# Reading a nanobody interface on a bacterial acyltransferase

The surface this nanobody covers is made mostly of loops, where prolines and other nonpolar side chains lie among charged ones. It belongs to an acyltransferase from Alphaproteobacteria, and the sequence shown may be just one domain of the enzyme.

Target sequence: MLATYGGAIRIEDHVSVNPYSVLYGHGGLDVGEGTRIAAHVVVVPANHGIEPDAPIRVQPMITRGIRIGADVWIGAGVRILDGAEIVPGCVLAAGAVVLPSLRTEPMGIYGGVPARRIGSRIKPEEAP

Starting nanobody: EVQLQESGGGLVQAGGSLRLSCAASGSIDSKHAMGWYRQAPGKQREVVAVIWSRGEIYYVDSVKGRFTISRDNAKNTVYLQMNSLKPEDTAVYYCNVIRMGPNLKVEWGKGTLVTVSS

Predicted structure:
Amino acid sequence: MLATYGGAIRIEDHVSVNPYSVLYGHGGLDVGEGTRIAAHVVVVPANHGIEPDAPIRVQPMITRGIRIGADVWIGAGVRILDGAEIVPGCVLAAGAVVLPSLRTEPMGIYGGVPARRIGSRIKPEEAP
Amino acid sequence: EVQLQESGGGLVQAGGSLRLSCAASGSIDSKHAMGWYRQAPGKQREVVAVIWSRGEIYYVDSVKGRFTISRDNAKNTVYLQMNSLKPEDTAVYYCNVIRMGPNLKVEWGKGTLVTVSS
């Protein structure tokens, strides 16, 4: 776990982080209670600027941060990018790439590249 | 088993306010969420606000700053204070309880209609 650029990593109780996962804290990282992080997950709360009129290496870092709620299951090989917000109870299917544009809902299931909603832990037949 | 009783729906003019209540009877495990979902005519049900037993709160973007979810733990009652109502808030509002025991269990209320006239 590495936090630079003024960020902090906050991990609540009963969070698990499996091997080969990388949690950066550059713009800040919060991980809520009981969240399960599988192997080979990368969480990067920072971006480089990509304006066309300068080399990337000289452009300042953009650090919006990442928030991961309680009771989230983050599948193996998931990439979570700067500005993402994962609300409580979500599942991120293995290999998903989570962009900051993804709007998560409680108990939602998301997958793919880029990640999109593919289901919910709340089954449709249980609703009125 | 949990039974949910909703109240507080009705007709209101745009800019007005309503307060929804949902009382849960029966046993609720220590880990759970209570929330409000809504379904407008011709649309799928959407989440509005959810409060987790440990106090974490979610709002859909369209209601942030206008709606407030709260809970009375002693009464096992969740509330939705709806301010600055807009015609697009018109929907049937459903309360639910999501219990996160060994098996996920979801209980739904019957819904209460909120109509916001322009």
């Amino acid at each position: 776990m590495l936090a630079t650029y003024g960020g902090a990593i906050r991990i609540e109780d009963h969070v698990s982080v499996n091997p080969y996962s990388v949690l950066y804290g550059h713009g800040g990282l919060d991980v809520g209670e009981g969240t399960r992080i599988a192997a080979h997950v990368v969480v990067v709360p920072a971006n480089h600027g990509i304006e066309p009129d300068a080399p990337i290496r000289v452009q300042p870092m953009i650090t919006r941060g990442i928030r991961i709620g309680a009771d989230v299951w983050i599948g193996a090989g998931v990439r979570i990018l700067d500005g993402a917000e994962i609300v409580p109870g979500c599942v991120l299917a293995a290999g998903a790439v989570v962009l900051p544009s993804l709007r998560t809902e409680p108990m939602g299931i998301y997958g793919g590249v880029p990640a999109r909603r593919i289901g919910s832990r709340i089954k449709p037949e249980e609703a009125p | 088993e949990v039974q949910l009783q909703e109240s507080g729906g009705g007709l209101v003019q745009a800019g007005g306010s309503l307060r929804l209540s949902c009382a849960a009877s029966g046993s609720i495990d220590s880990k759970h969420a209570m929330g409000w979902y809504r379904q407008a005519p011709g649309k799928q049900r959407e989440v509005v606000a959810v409060i987790w037993s440990r106090g974490e709160i979610y709002y859909v973007d369209s209601v942030k700053g206008r709606f407030t979810i709260s809970r009375d733990n002693a009464k096992n009652t969740v509330y939705l204070q709806m301010n600055s109502l807009k015609p697009e808030d018109t929907a049937v509002y459903y309360c639910n309880v999501i219990r996160m025991g060994p098996n996920l269990k979801v209980e739904w209320g019957k819904g209460t209609l909120v109509t916001v006239s322009s």

Every binding outcome here is computed from predicted structures, and nothing is measured. Residues are numbered sequentially along each chain, not by an antibody scheme. Each candidate makes one mutation in the nanobody and is compared with the best design so far.

## CDR2 and the target's prolines

What does Y58F do to a CDR2 tyrosine that rests against target Val87 and Pro106?

Prediction: The candidate ranks higher, and Y58F is carried forward. Phe58 keeps both contacts and adds target Glu105, while binder Arg54 stops packing against target Glu33. Losing the hydroxyl may let the ring settle differently in this design.

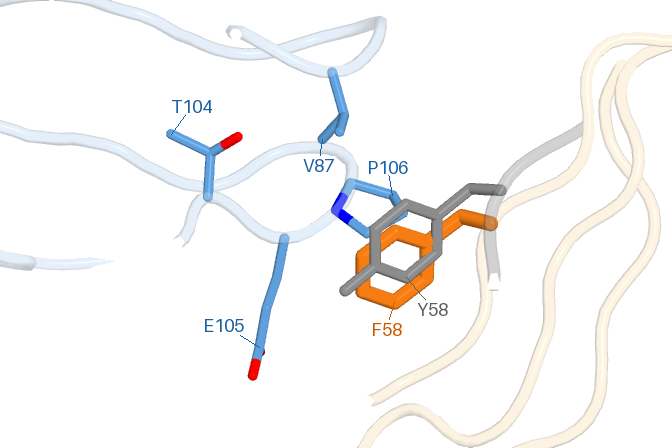
Y58F beside target Val87, Thr104, Glu105 and Pro106, with the old side chain gray, the new one orange and target residues blue. Each close-up shows one of several predicted models, with close polar atoms joined by dashes; some don't hold up in repeat predictions, and the text doesn't count them.

How does W52I fare, replacing the CDR2 tryptophan that lies on target Pro88 and Pro106?

Prediction: Predicted affinity is far lower, so Trp52 stays. The model cannot place this nanobody reliably. Prolines stack well against aromatic faces, which a branched isoleucine probably cannot imitate.

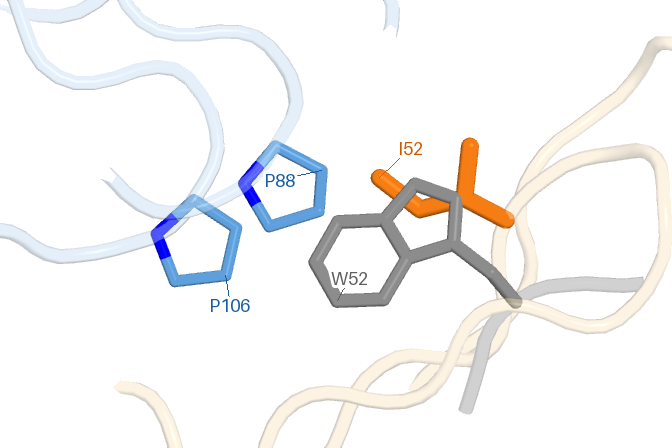
W52I with target Pro88 and Pro106.

What about W52F, which replaces the same tryptophan on those two prolines?

Prediction: This is a better predicted binder and becomes the best design so far. Phe52 holds both prolines. In CDR3, Met100 now reaches target Pro88, and the Gly101 backbone hydrogen-bonds to target Asp71. The smaller ring may preserve stacking while letting that loop approach.

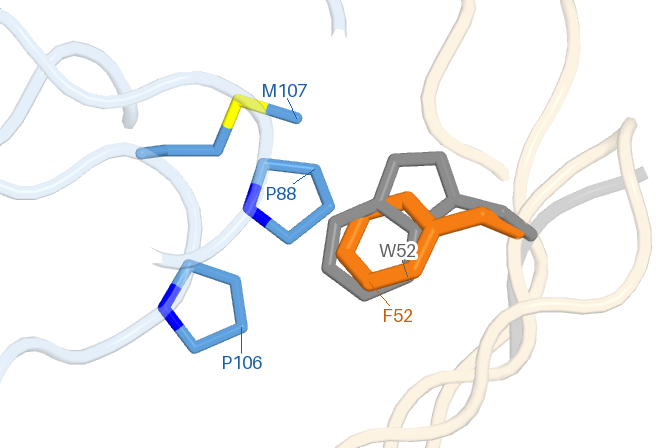
W52F with target Pro88, Pro106 and Met107.

What happens when F58R puts arginine in place of the ring touching target Val87, Glu105 and Pro106?

Prediction: The candidate is much less likely to bind, by the model, and is dropped. No dependable pose emerges. Despite the nearby glutamate, this spot seems to need a ring more than a complementary charge.

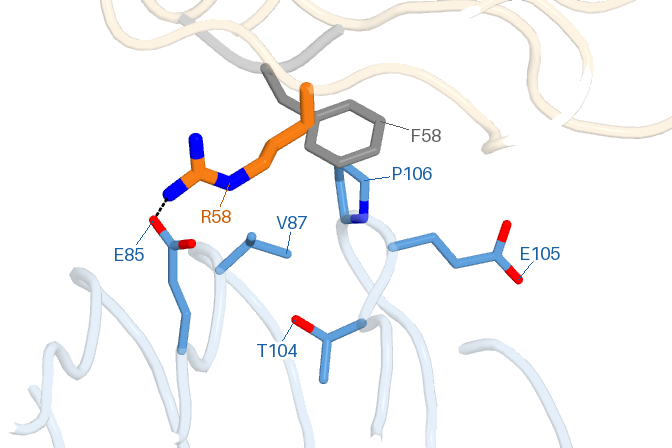
F58R with target Glu85, Val87, Glu105 and Pro106.

How does F52Y, adding a hydroxyl to the ring on target Pro88 and Pro106, affect the design?

Prediction: The mutation is computed to be unfavorable, and Phe52 remains. The nanobody shifts, leaving Tyr52 without a consistent partner. There may be no room or suitable hydrogen bond for the hydroxyl in the earlier pose.

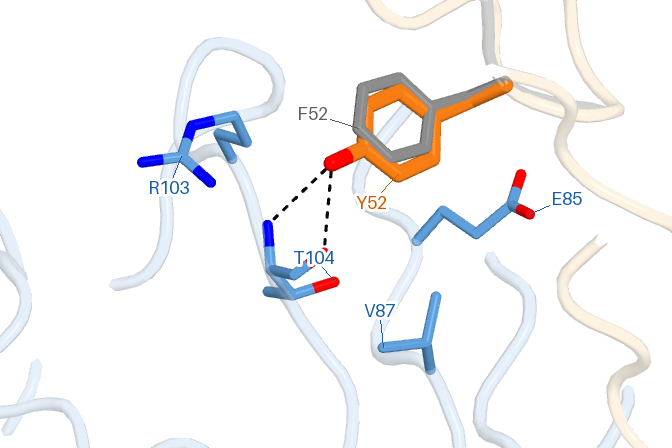
F52Y, with the old binder laid onto the new pose, near target Glu85, Val87, Arg103 and Thr104.

## Along CDR2 and into CDR3

What does E56K do by reversing the charge of a CDR2 glutamate that has no lasting contact with the target?

Prediction: It ranks far lower and is set aside. The model finds no convincing arrangement of the complex, and the old residue's contacts do not explain why.

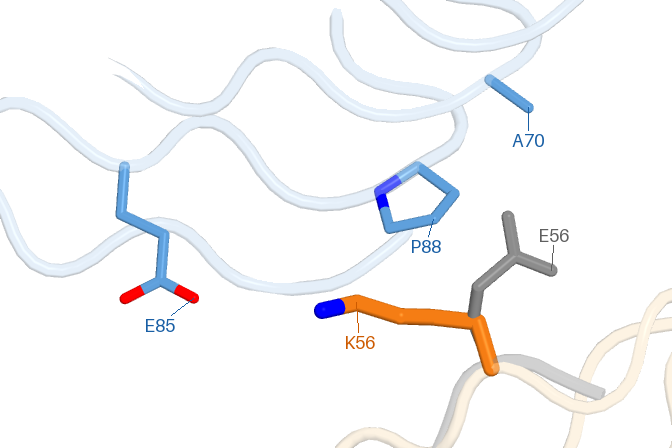
E56K laid onto the earlier design's pose, near target Ala70, Glu85 and Pro88.

How does F58I compare, trading the ring on target Val87, Glu105 and Pro106 for another hydrophobic shape?

Prediction: This is a much poorer predicted binder, so Phe58 is retained. Its placement on the target is uncertain. Hydrophobicity alone appears insufficient here, perhaps because isoleucine lacks the ring's reach and flat face.

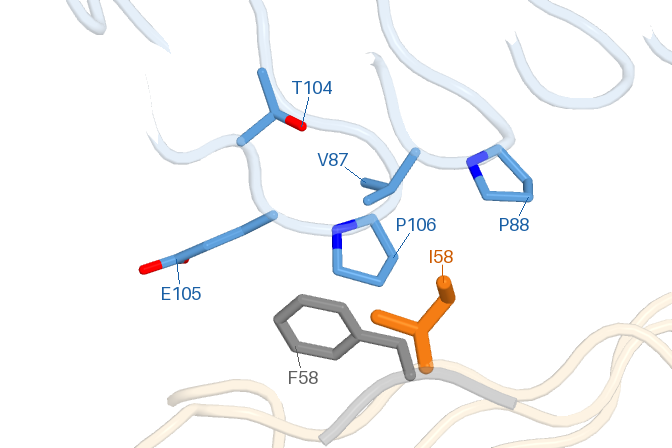
F58I with target Val87, Pro88, Glu105 and Pro106.

What follows from G101K, at a CDR3 glycine whose backbone hydrogen-bonds to target Asp71 and Arg121?

Prediction: Predicted affinity is lower, and the glycine stays. Lys101 makes no persistent contact, and binder Met100 loses target Pro88. Glycine may permit a loop shape that lysine adopts less easily.

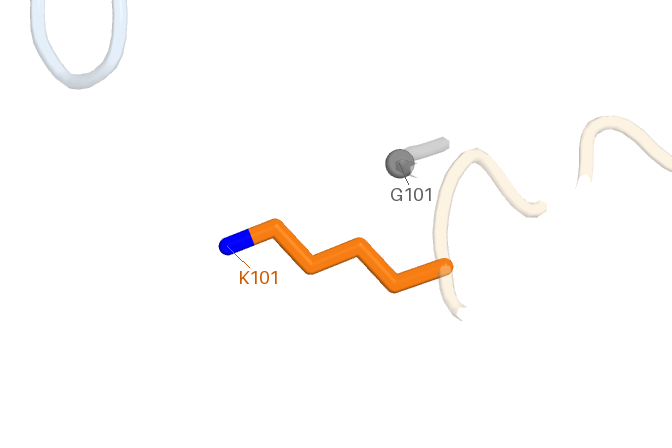
G101K, with the old binder laid onto the new pose and no target residue close enough to draw.

What does E56W bring to the position where glutamate has no regular target partner?

Prediction: The candidate is more likely to bind, by the model, and E56W joins Y58F/W52F. Trp56 lies across target Arg67, Gly69, Glu85, Ile86, Val87 and Pro88. Binder Val47 also picks up target Pro106, and binder Phe52 adds target Val87. The broad indole probably helps by covering surface that glutamate leaves unused.

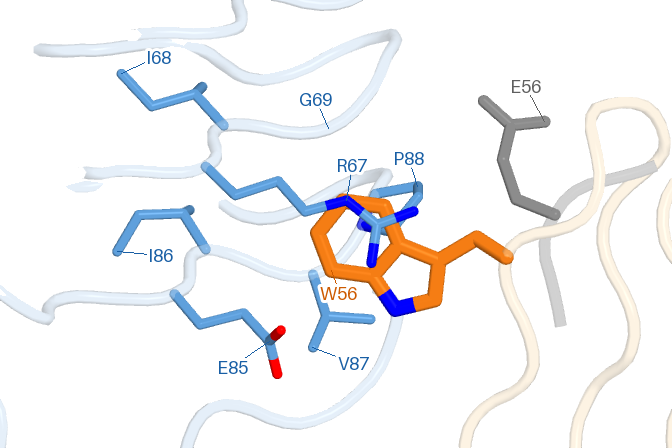
E56W with target Arg67, Ile68, Gly69, Glu85, Ile86, Val87 and Pro88.

## The acidic rim and the neighboring nonpolar patch

How does R54Y fare, replacing the CDR2 arginine that forms salt bridges with target Glu12 and Glu33?

Prediction: It ranks lower and is not kept. Tyr54 rests against target Ala70, and binder Arg45 gains a hydrogen bond to the backbone of target Glu125. The salt bridges are gone, but the cost could also come from fitting a bulky ring at this polar edge.

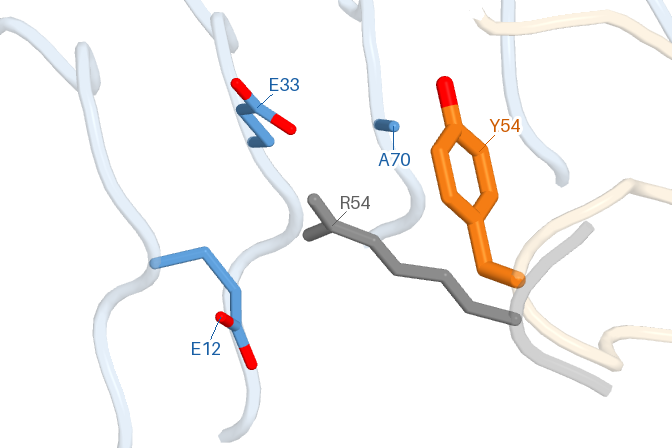
R54Y with target Glu12, Glu33 and Ala70.

With Trp56 now in the binder, what does F58I do at the ring contacting target Val87, Glu105 and Pro106?

Prediction: It is again computed to be strongly unfavorable, and Phe58 stays. The complex has no trustworthy pose, suggesting that the added tryptophan cannot stand in for this ring.

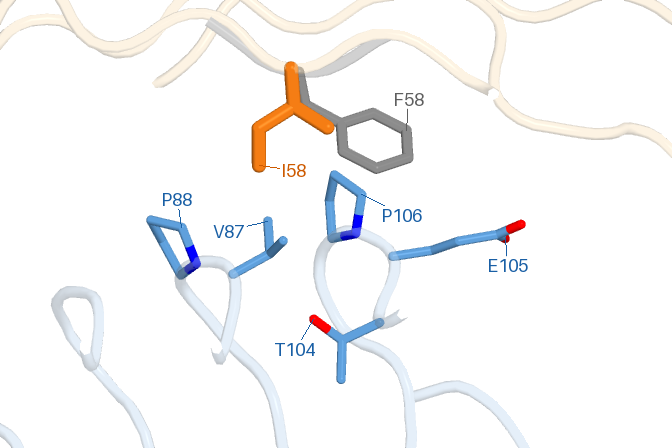
F58I laid onto the earlier design's pose, near target Val87, Pro88, Glu105 and Pro106.

What is the effect of M100F, at the CDR3 methionine nestled among target Asp71, Pro88 and Met107?

Prediction: Predicted affinity is much lower, so the methionine is retained. Phe100 still touches target Asp71 and Met107 but misses Pro88, and binder Val47 loses target Pro106. A flexible chain probably fits this space better than a rigid ring.

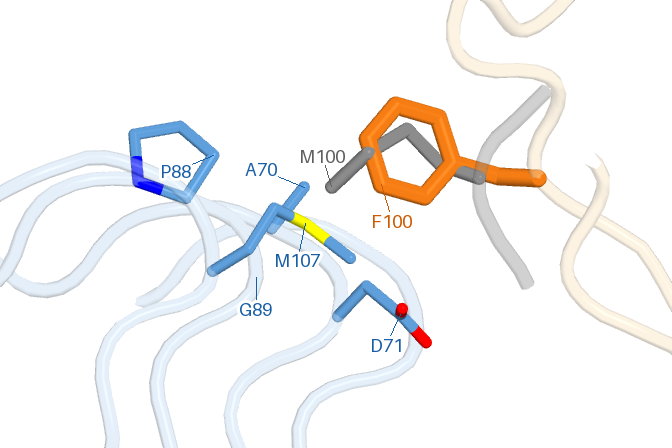
M100F with target Ala70, Asp71, Pro88, Gly89 and Met107.

What happens when R54H puts histidine in place of the arginine paired with target Glu12 and Glu33?

Prediction: The candidate ranks about the same, and Arg54 stays. His54 only grazes target Ala70, while the backbone of binder Gly101 gains a hydrogen bond to target Arg121. The salt bridges thus look dispensable, which points toward size or shape as tyrosine's problem.

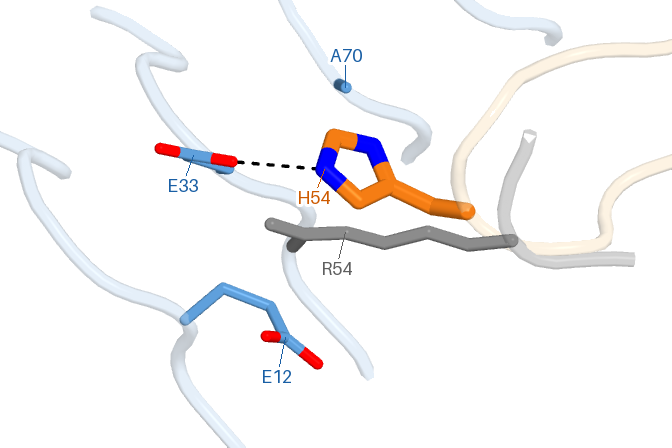
R54H with target Glu12, Glu33 and Ala70.

## The CDR3 flank and the CDR2 rings

How does L104M change things at the CDR3 leucine leaning on target Met107 and Arg121?

Prediction: Predicted affinity is essentially unchanged, and Leu104 remains. Met104 keeps both partners, so it probably does the same job. A close approach of like charges, binder Lys64 and target Arg103, disappears without evident benefit.

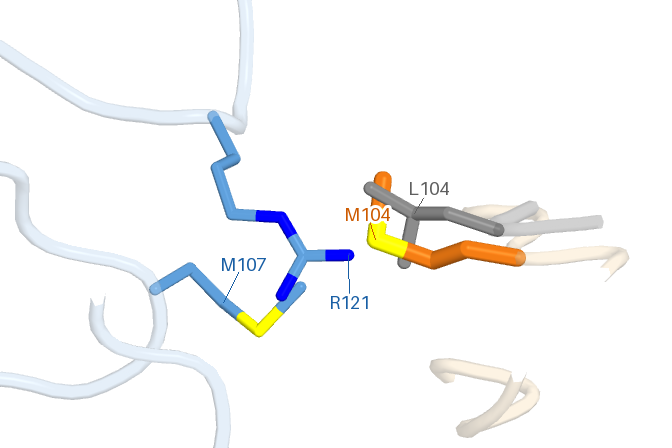
L104M with target Met107 and Arg121.

What does F52V do to the ring that now spans target Val87, Pro88 and Pro106?

Prediction: The result is a far poorer predicted binder and is discarded. Val52 reaches only target Pro88. Binder Val47 also loses target Pro106, and binder Phe58 loses target Val87, suggesting that the ring at 52 helps seat its neighbors.

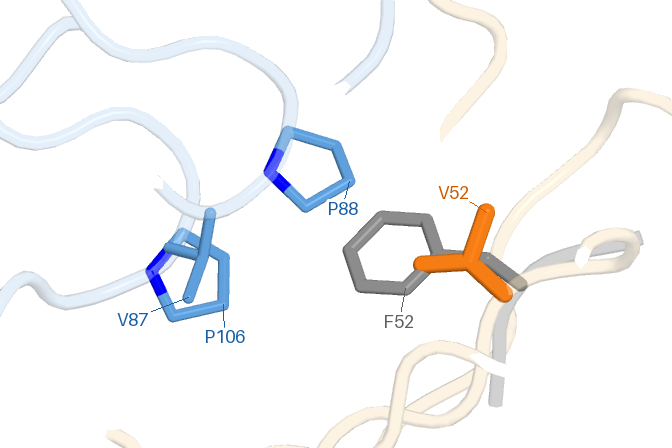
F52V with target Val87, Pro88 and Pro106.

How does V106E fare, placing a charge where a CDR3 valine touches target Ile122?

Prediction: It is computed to be roughly neutral and is not adopted. Glu106 keeps that contact and hydrogen-bonds to the backbone of target Lys123. Binder Ile98 gains contact with target Ile122, and the binder's Gly101 backbone bonds to target Arg121. The cost of partly burying a charge may offset these additions.

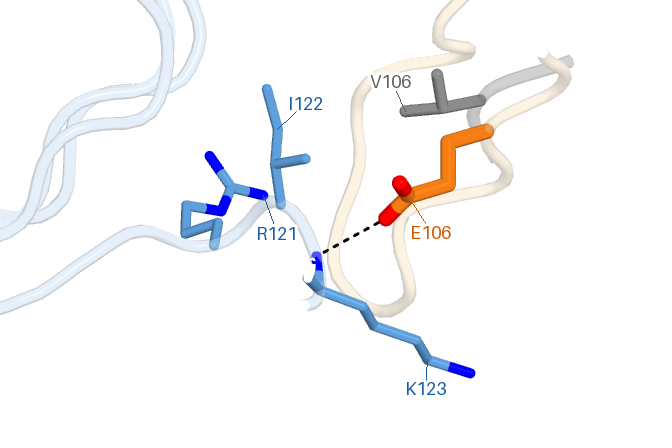
V106E with target Arg121, Ile122 and Lys123.

What happens when F58Y restores the hydroxyl on the ring against target Val87, Glu105 and Pro106?

Prediction: The candidate is about as likely to bind, by the model, so Phe58 stays. Tyr58 touches the same residues. Phenylalanine's earlier advantage seems to depend on the surrounding design.

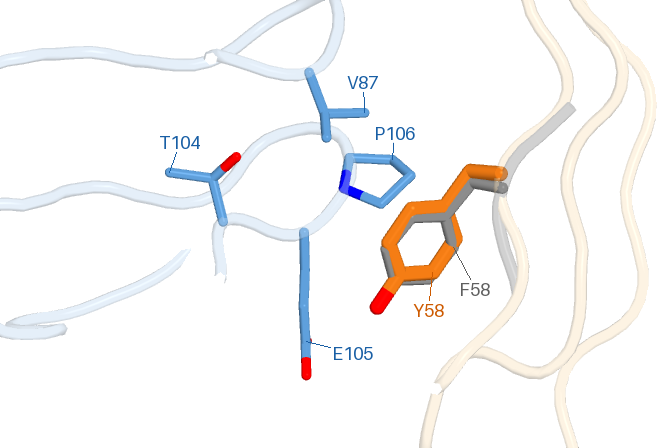
F58Y with target Val87, Thr104, Glu105 and Pro106.

What does L104F do, putting a ring where leucine meets target Met107 and Arg121?

Prediction: It ranks about level with the best design so far, which keeps Leu104. Phe104 has the same partners, so this site appears to accept several hydrophobic shapes.

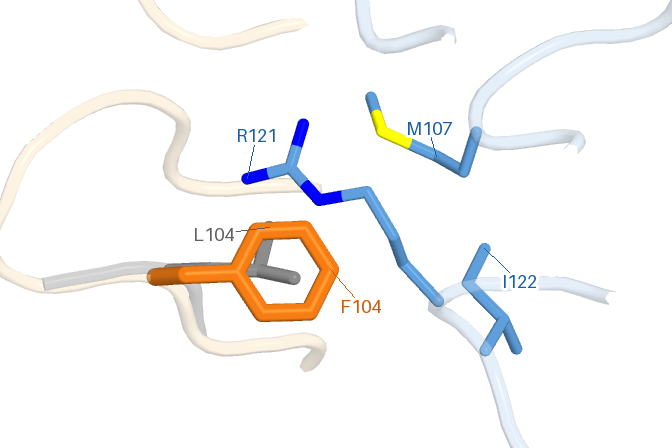
L104F with target Met107, Arg121 and Ile122.

## The whole interface

The best design overall carries W52F/E56W/Y58F, all in CDR2. It ranks far higher than the starting nanobody, and its interface is predicted with moderate confidence.

Final nanobody: EVQLQESGGGLVQAGGSLRLSCAASGSIDSKHAMGWYRQAPGKQREVVAVIFSRGWIFYVDSVKGRFTISRDNAKNTVYLQMNSLKPEDTAVYYCNVIRMGPNLKVEWGKGTLVTVSS

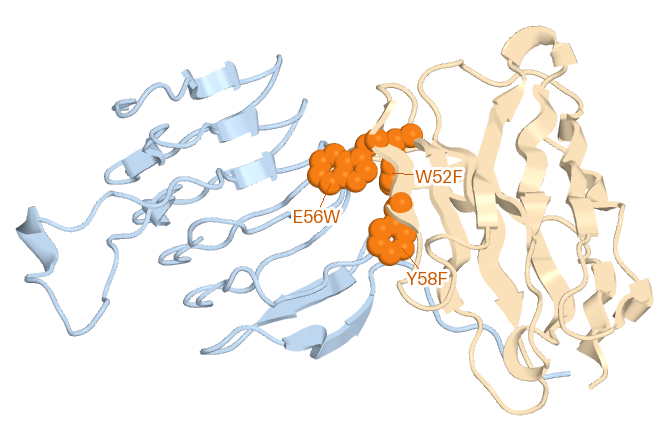
The final complex, with the target pale blue, the binder pale orange and the W52F/E56W/Y58F side chains as orange spheres.

The predictions favor a binder that lays aromatic side chains over target Val87, Pro88 and Pro106. At binder position 52, phenylalanine does best, ahead of tryptophan and tyrosine. Position 58 takes phenylalanine or, in the final setting, tyrosine. Tryptophan at 56 extends the covered surface toward target Arg67 and Glu85.

In CDR3, the predictions favor flexible methionine at 100 and glycine at 101, next to target Asp71. The binder's edges allow more choice: arginine or histidine at 54, leucine, methionine or phenylalanine at 104, and valine or glutamate at 106.

The computed results argue most strongly against branched aliphatic side chains at binder positions 52 and 58, lysine at 56, arginine at 58 and phenylalanine at 100. Tyrosine at 52 or 54 and lysine at 101 carry smaller predicted costs, but are also worth avoiding.